Designing a minibinder against a TfoX/Sxy family protein

The surface our binder covers is a stretch of beta strands and loops on a TfoX/Sxy family protein from Paracoccaceae. It offers aromatic and aliphatic side chains, some exposed backbone and many positively charged arginines.

Target sequence: MARAQPTEFVMHMLEALEPLGPITVTRLFGGWSMRLDGVQFGVVLGDTFYLCTDEAMRADLAAEGSVPFSYTRRKSGREVVIHRFYSLPEACLDDPDLALDWAQRAVDANRHRV

Starting binder sequence: QDAEEELEDIFEEFMEVAAKEVAEREKEKGKITDEDLQRLFSFAFEFFWDKFQSLQDEGYSEEIILRVLRANKPRFLKKVKKLIKELLQ

Predicted starting complex, target first:
Amino acid sequence: MARAQPTEFVMHMLEALEPLGPITVTRLFGGWSMRLDGVQFGVVLGDTFYLCTDEAMRADLAAEGSVPFSYTRRKSGREVVIHRFYSLPEACLDDPDLALDWAQRAVDANRHRV
Amino acid sequence: QDAEEELEDIFEEFMEVAAKEVAEREKEKGKITDEDLQRLFSFAFEFFWDKFQSLQDEGYSEEIILRVLRANKPRFLKKVKKLIKELLQ
Repeated sequence: MARAQPTEFVMHMLEALEPLGPITVTRLFGGWSMRLDGVQFGVVLGDTFYLCTDEAMRADLAAEGSVPFSYTRRKSGREVVIHRFYSLPEACLDDPDLALDWAQRAVDANRHRV
Repeated sequence: QDAEEELEDIFEEFMEVAAKEVAEREKEKGKITDEDLQRLFSFAFEFFWDKFQSLQDEGYSEEIILRVLRANKPRFLKKVKKLIKELLQ
């Protein structure tokens, strides 16, 4: 039986975030979870990397243009916004050190959830 | 039946449980604000997400995870009812 493999995008994110430390990737329903030392700091849903946030991070991420994950309910069509997950700021695409700073902040914000 | 497809079906069943409780409460007490609805559905998503991850981290097979999630609907319902009561206070 073939084992599910991380997508090319997930492998790209792992390479970019390597300086953070040893990241564990596990399969989720609909995506992939990324953990540092057991702390889930990021998730990949679809082709988008989201930071796992606390309330303090959300305003700062929104100010950088990040948006929360949302999904559409199958039967009603209602959109449900999940503020726990905010997209990585676009500035991080050209700035690996900025991406690492945000990822580290996400790790710190979620350390109590271990 | 594909395990991922069945998982999505169970997730939608949880969301329907929450939606039905909202409808019942609105018949009695008037419309719940969009902000409070968002909080309720966000809670439902996170409850399901956290329970799934917990079972996966404990090493359960996909078949067992699906069965436990289905069995958790009554516990989920109790928490939804409590949250709705708090939101309408």

The binder is a helical protein of 89 residues. Its first helix runs past the target's Phe29, Tyr71, Arg73 and Arg74, while its second reaches from the target's Arg78 and Val81 across Phe85 to Leu28 and Arg35. Every structure and outcome here is a prediction, with no measured affinity behind it. Each variant is made from the baseline, meaning the best design so far, and compared with it.

1. What happens with D9W, in the binder's first helix? Computed binding goes down sharply. Asp9 forms a salt bridge with the target's Arg74, whereas tryptophan only rests against that arginine. Elsewhere, the binder's Glu8 gains contact with the target's Phe29 as the binder's Trp49 loses it. A large neutral ring seems a poor substitute for a negative charge here.

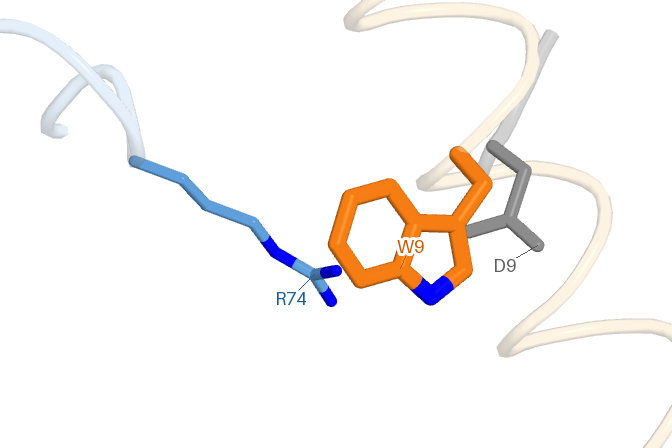
D9W beside the target's Arg74, with the old side chain in gray, the new one in orange and target residues in blue. The close-ups each come from a single predicted structure, whose polar contacts are dashed; the description keeps to bonds found in a majority of the models.

2. How do Q53H and Q56Y fare together in the second helix? The variant scores far below the baseline, and its placement on the target is uncertain. In the baseline, Gln53 lies against the target's Leu28 and hydrogen-bonds to its Gln40, while Gln56 bonds to the backbone of the target's Arg27. Rings may be unable to reproduce the reach of these flexible amides, but we cannot tell which mutation matters more.

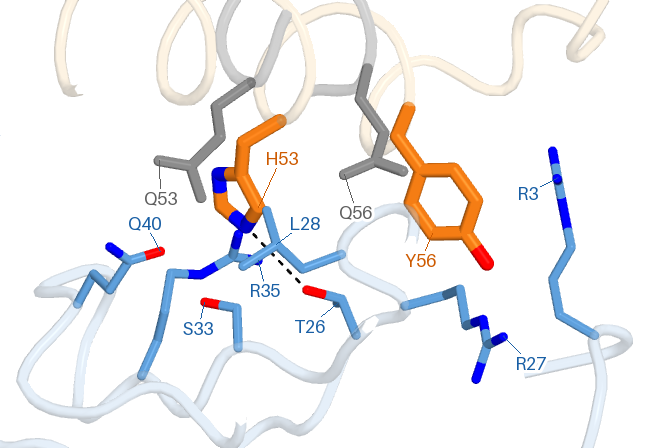
Q53H and Q56Y near the target's Arg27, Leu28 and Gln40.

3. What if Q38N shortens a side chain early in the second helix? Predicted affinity is higher, and this variant becomes the baseline. Like the glutamine, Asn38 touches the target's Val81 and hydrogen-bonds to its backbone. The shorter amide may make that bond with less freedom to give up, though the contacts alone do not explain the gain. The binder's Trp49 again leaves the target's Phe29, so that loss need not be costly.

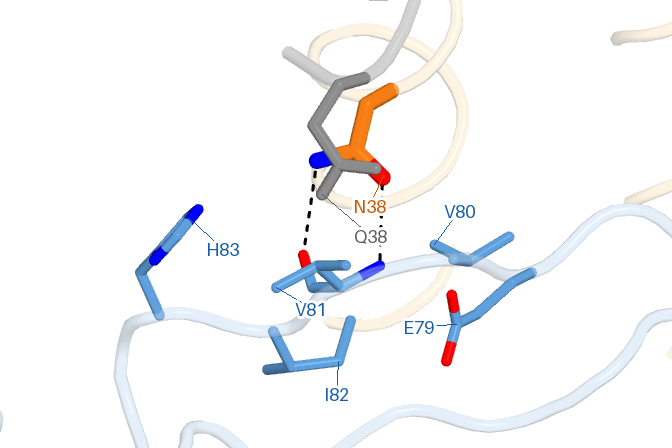
Q38N alongside the target's Val80, Val81 and Ile82.

4. Does E8L, in the first helix, make a difference? Computed binding is about the same, and the baseline stays. Glu8 only grazes the target's Arg74, and leucine grazes both that residue and the target's Phe29. Neither side chain is much engaged, which probably explains why the charge can go.

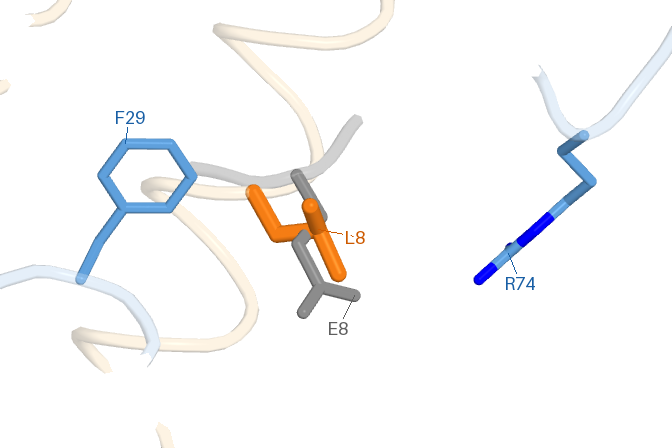
E8L near the target's Phe29 and Arg74.

5. Where does S42P, within the second helix, take us? The variant is predicted to bind far more weakly. Ser42 lightly touches the target's Val80, Val81 and Ile82. Proline settles against Val80, but the binder's Asn38 loses both its packing and its backbone hydrogen bond with Val81. Since proline lacks the backbone NH that a helix uses, it may distort this stretch and pull Asn38 away.

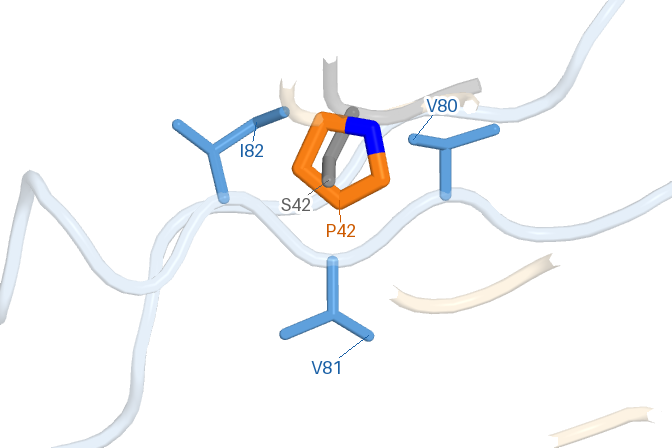
S42P facing the target's Val80, Val81 and Ile82.

6. What follows from pairing D34N with N38H at the start of the second helix? Predicted affinity is much lower, and no reliable bound arrangement emerges. Asp34 normally forms a salt bridge with the target's Arg78, and Asn38 holds the backbone of the target's Val81. Removing the charge and replacing the amide with a ring could loosen both attachments, although their effects cannot be separated.

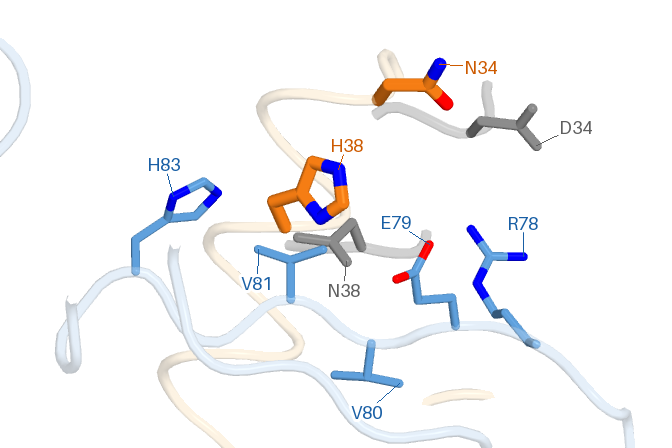
D34N and N38H near the target's Arg78, Val80 and Val81.

7. Now take E16F, in the first helix: what does it do? Computed binding goes down. The salt bridge from Glu16 to the target's Arg73 gives way to a glancing touch by phenylalanine. Farther off, the binder's Gln53 gains a hydrogen bond to the target's Ser33, and the binder's Phe52 loses contact with the target's Phe29. The missing charge pair is the simplest explanation.

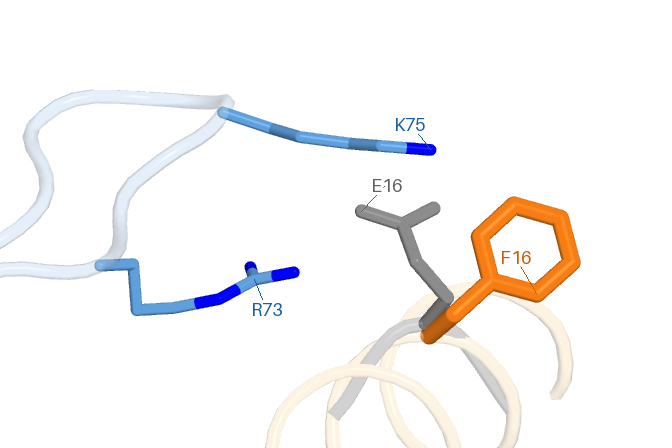
E16F beside the target's Arg73 and Lys75.

8. How about D34Y in the second helix together with E62F in the third? This variant scores below the baseline. Tyr34 merely brushes the target's Arg78 and Glu79, where Asp34 has a salt bridge to Arg78. Binder position 62 makes no consistent target contact with either side chain. The binder's Trp49 regains the target's Phe29, but its Leu37 leaves Arg78 and its Glu12 loses a salt bridge to the target's Arg73. The lost contacts around Arg78 make D34Y a suspect, without clearing E62F.

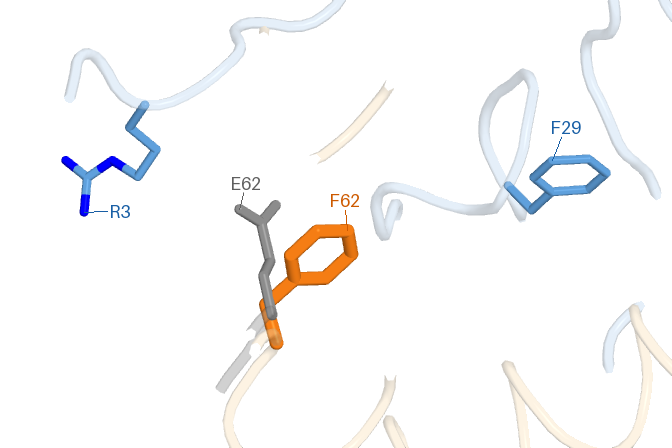
E62F, shown with the target's Arg3 and Phe29.

9. What comes of E8Q in the first helix and E46N in the second? The variant is predicted to bind more weakly. Gln8 lies against the target's Phe29, where Glu8 only skims its Arg74. Asn46 hydrogen-bonds to the target's Arg84, which Glu46 packs against, and the binder's Met15 picks up the target's Tyr71. These new contacts do not account for a decline. Since position 8 accepts leucine, losing the negative charge beside Arg84 is the likelier cause, but E46N is not tested alone.

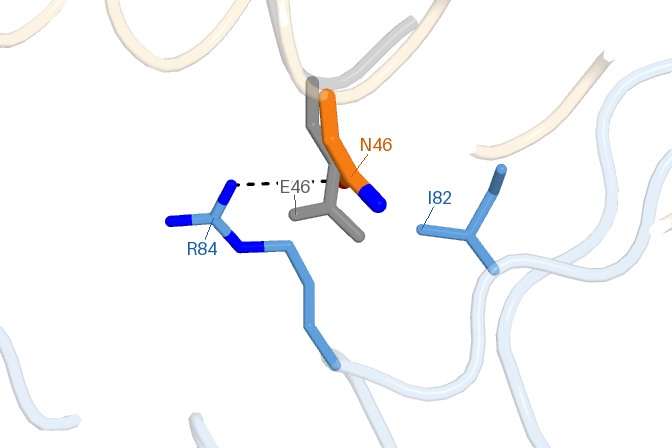
E46N near the target's Ile82 and Arg84.

10. What is the effect of F11Y, which adds a hydroxyl in the first helix? Computed binding goes down steeply. Phe11 packs against the target's Tyr71, and tyrosine keeps that contact while adding a hydrogen bond to it. Meanwhile, the binder's Trp49 loses the target's Leu45. The contacts hardly explain so large a drop. Perhaps the hydroxyl costs more to strip of water than its new bond repays.

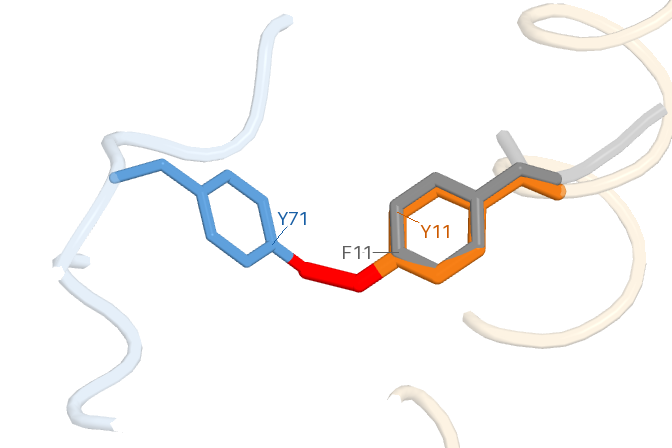
F11Y next to the target's Tyr71.

11. And S42D, back in the second helix? It scores far below the baseline. In place of serine's light contacts with the target's Val80 to Ile82, aspartate hydrogen-bonds to the backbone of the target's His83. The binder's Asn38 now touches His83, and its Glu46 pairs with the target's Arg113. However, Asn38 loses its bond to the target's Val81, and the binder's Met15 and Leu37 leave the target's Arg73 and Arg78, respectively. Both proline and aspartate at position 42 thus disrupt the Val81 bond, suggesting that serine lets the helix sit properly against this strand.

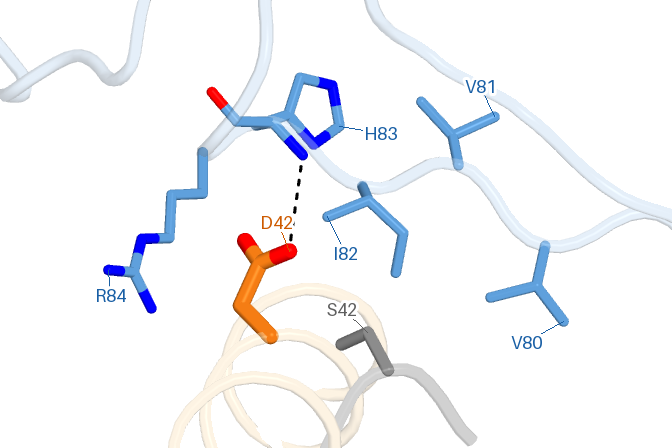
S42D near the target's Val81, Ile82 and His83.

12. What does E16L do in the first helix? Predicted affinity is lower. Leucine makes only faint contact with the target's Arg73, replacing the salt bridge from Glu16. An aromatic and an aliphatic side chain have now given the same result, which strengthens the inference that the negative charge matters here.

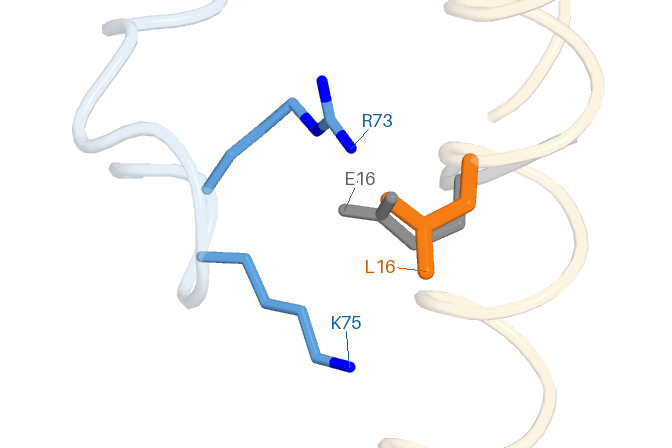
E16L beside the target's Arg73 and Lys75.

13. Suppose we combine M15E in the first helix with E46L in the second? Computed binding goes down a long way, and the model cannot place the binder with confidence. In the baseline, Met15 rests on the target's Arg73 and Glu46 on its Arg84. One mutation adds a negative charge beside an arginine and the other removes one. Leucine may suit Arg84 poorly, but this pair cannot assign responsibility.

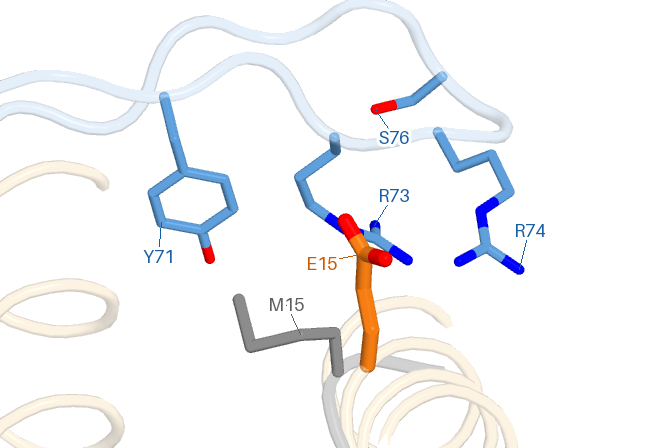
M15E, laid onto the earlier design's pose, near the target's Tyr71, Arg73 and Arg74.

14. How does the binder respond to E16V in the first helix plus F52W in the second? It is predicted to bind much more weakly, with no trustworthy pose. Valine cannot make the salt bridge that Glu16 forms with the target's Arg73. Phe52 sits against the target's Leu28 and Phe29, where tryptophan may be too bulky. The drop exceeds those from the single mutations at position 16, but valine also favors helices less, so either mutation could explain the difference.

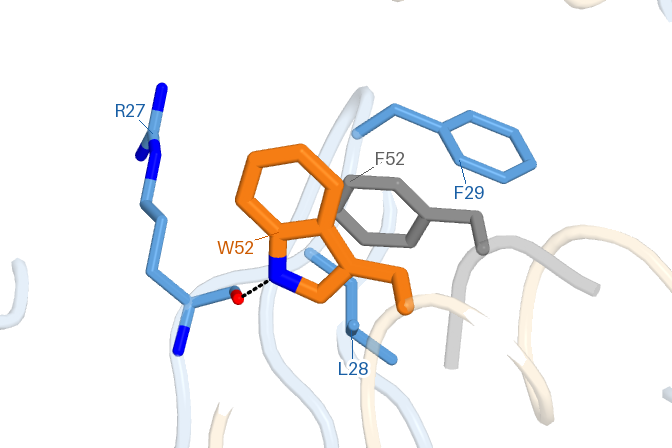
F52W near the target's Arg27, Leu28 and Phe29.

15. What about F52K alone, in the second helix? Predicted affinity is far lower, and the bound position is again in doubt. The mutation takes an aromatic ring away from the target's Leu28 and Phe29 and puts a positive charge in its place. Lysine probably covers this greasy patch poorly, and the target's arginines may repel it.

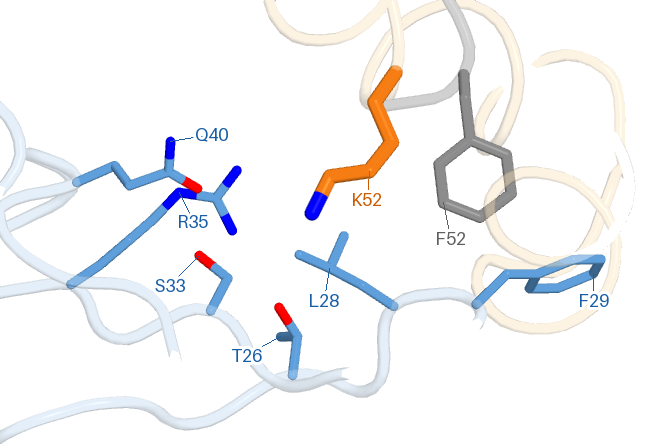
F52K, laid onto the earlier design's pose, near the target's Leu28, Phe29 and Arg35.

16. What does Q56R bring, late in the second helix? The variant scores well below the baseline and has no dependable placement. Gln56 hydrogen-bonds to the backbone of the target's Arg27. Arginine can donate hydrogen bonds too, but it is longer and brings positive charge toward a positive surface. Together with the variant containing Q56Y, this suggests that a modest, neutral amide fits best.

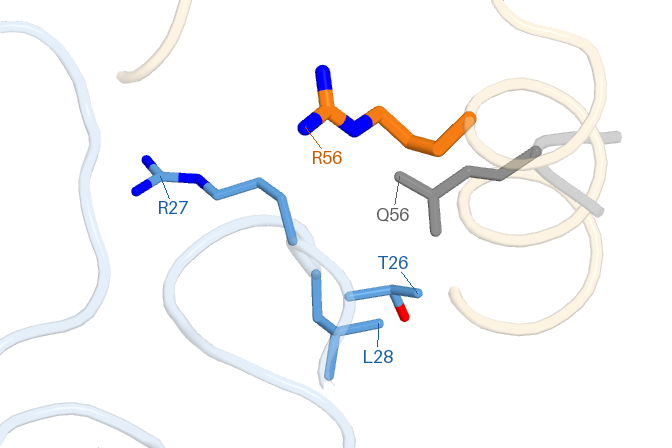
Q56R near the target's Thr26, Arg27 and Leu28.

17. What happens when M15E in the first helix accompanies W49L in the second? Computed binding goes up, and both mutations join Q38N in the baseline. Glu15 keeps methionine's packing on the target's Arg73, adds a salt bridge to it, and both touches and hydrogen-bonds to the target's Tyr71. Leu49 retains tryptophan's contacts with the target's Leu28 and Phe85 but gives up its Leu45, while the binder's Phe45 gains the target's Phe29. The binder's Glu12 trades its salt bridge to Arg73 for one to the target's Arg74, against which it no longer packs, and the binder's Asp9 loses its own bridge to Arg74. Glutamate looks well suited to position 15, casting more suspicion on E46L in the earlier pair, but neither M15E nor W49L can be credited alone.

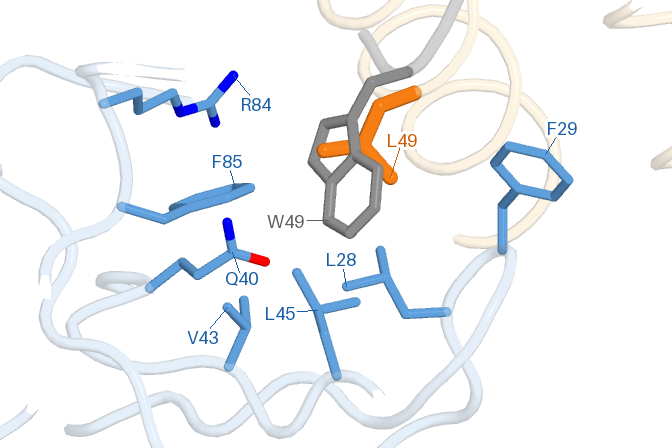
W49L among the target's Leu28, Phe29, Leu45 and Phe85.

18. How does L49Q, in the second helix, compare? Predicted affinity is essentially unchanged, so Leu49 stays. Glutamine keeps leucine's contacts with the target's Leu28 and Phe85, and also touches the target's Phe29 and bonds to its backbone. The binder's Glu12, Glu46 and Gln53 gain the target's Lys75, Ile82 and Ser33, respectively. Against that, the binder's Phe41 leaves the target's Arg78, and its Glu62 loses the target's Met1. The gains and losses may cancel, with the backbone bond offsetting the cost of a polar group among hydrophobic neighbors.

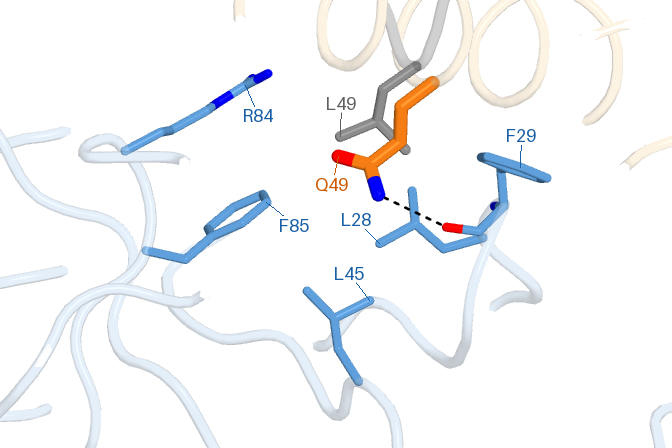
L49Q among the target's Leu28, Phe29 and Phe85.

The best design carries M15E, Q38N and W49L. It is predicted to bind far more tightly than the starting design, and its interface is modelled with confidence.

Final binder sequence: QDAEEELEDIFEEFEEVAAKEVAEREKEKGKITDEDLNRLFSFAFEFFLDKFQSLQDEGYSEEIILRVLRANKPRFLKKVKKLIKELLQ

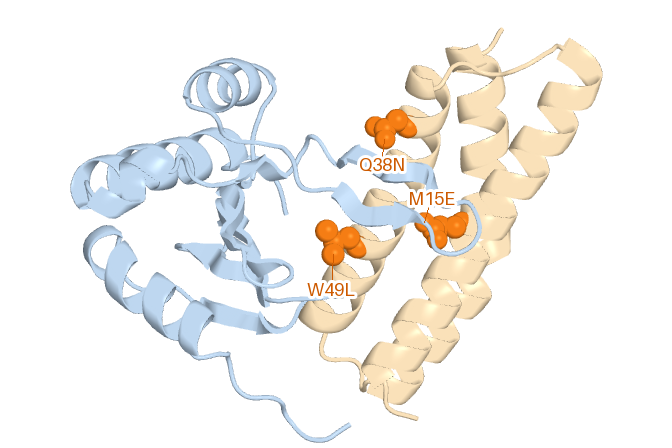
The whole final complex, with the target in pale blue, the binder in pale orange and the side chains that differ from the start as orange spheres.

So what does this target want from a binder? The predictions favor a hydrophobic center, with the binder's Leu7, Phe11, Phe41, Phe45, Phe48, Leu49 and Phe52 covering the target's Leu28, Phe29, Phe69, Tyr71, Val80, Ile82 and Phe85. Of these binder positions, mutations support keeping phenylalanine at 11 and 52, while 49 accepts leucine or glutamine.

Around that center, they favor acidic side chains facing arginines. The binder's Glu15 and Glu16 meet the target's Arg73, Glu12 meets Arg74, Asp34 meets Arg78, and Glu46 and Asp50 meet Arg84. At the margins, the binder's Glu4 and Asp57 pair with the target's Arg27 and Arg35, though neither is mutated here. Neutral amides complete the interface, with the binder's Asn38 and Gln56 bonding to the backbone of the target's Val81 and Arg27, and the binder's Gln53 to the target's Gln40.

On the binder, the predictions argue against hydrophobic replacements at 9 and 16, a hydroxyl on the ring at 11, proline or aspartate in place of Ser42, and positive charge at 52 or 56. Removing the acids at 34 and 46 also looks unfavorable, although that evidence comes only from paired mutations.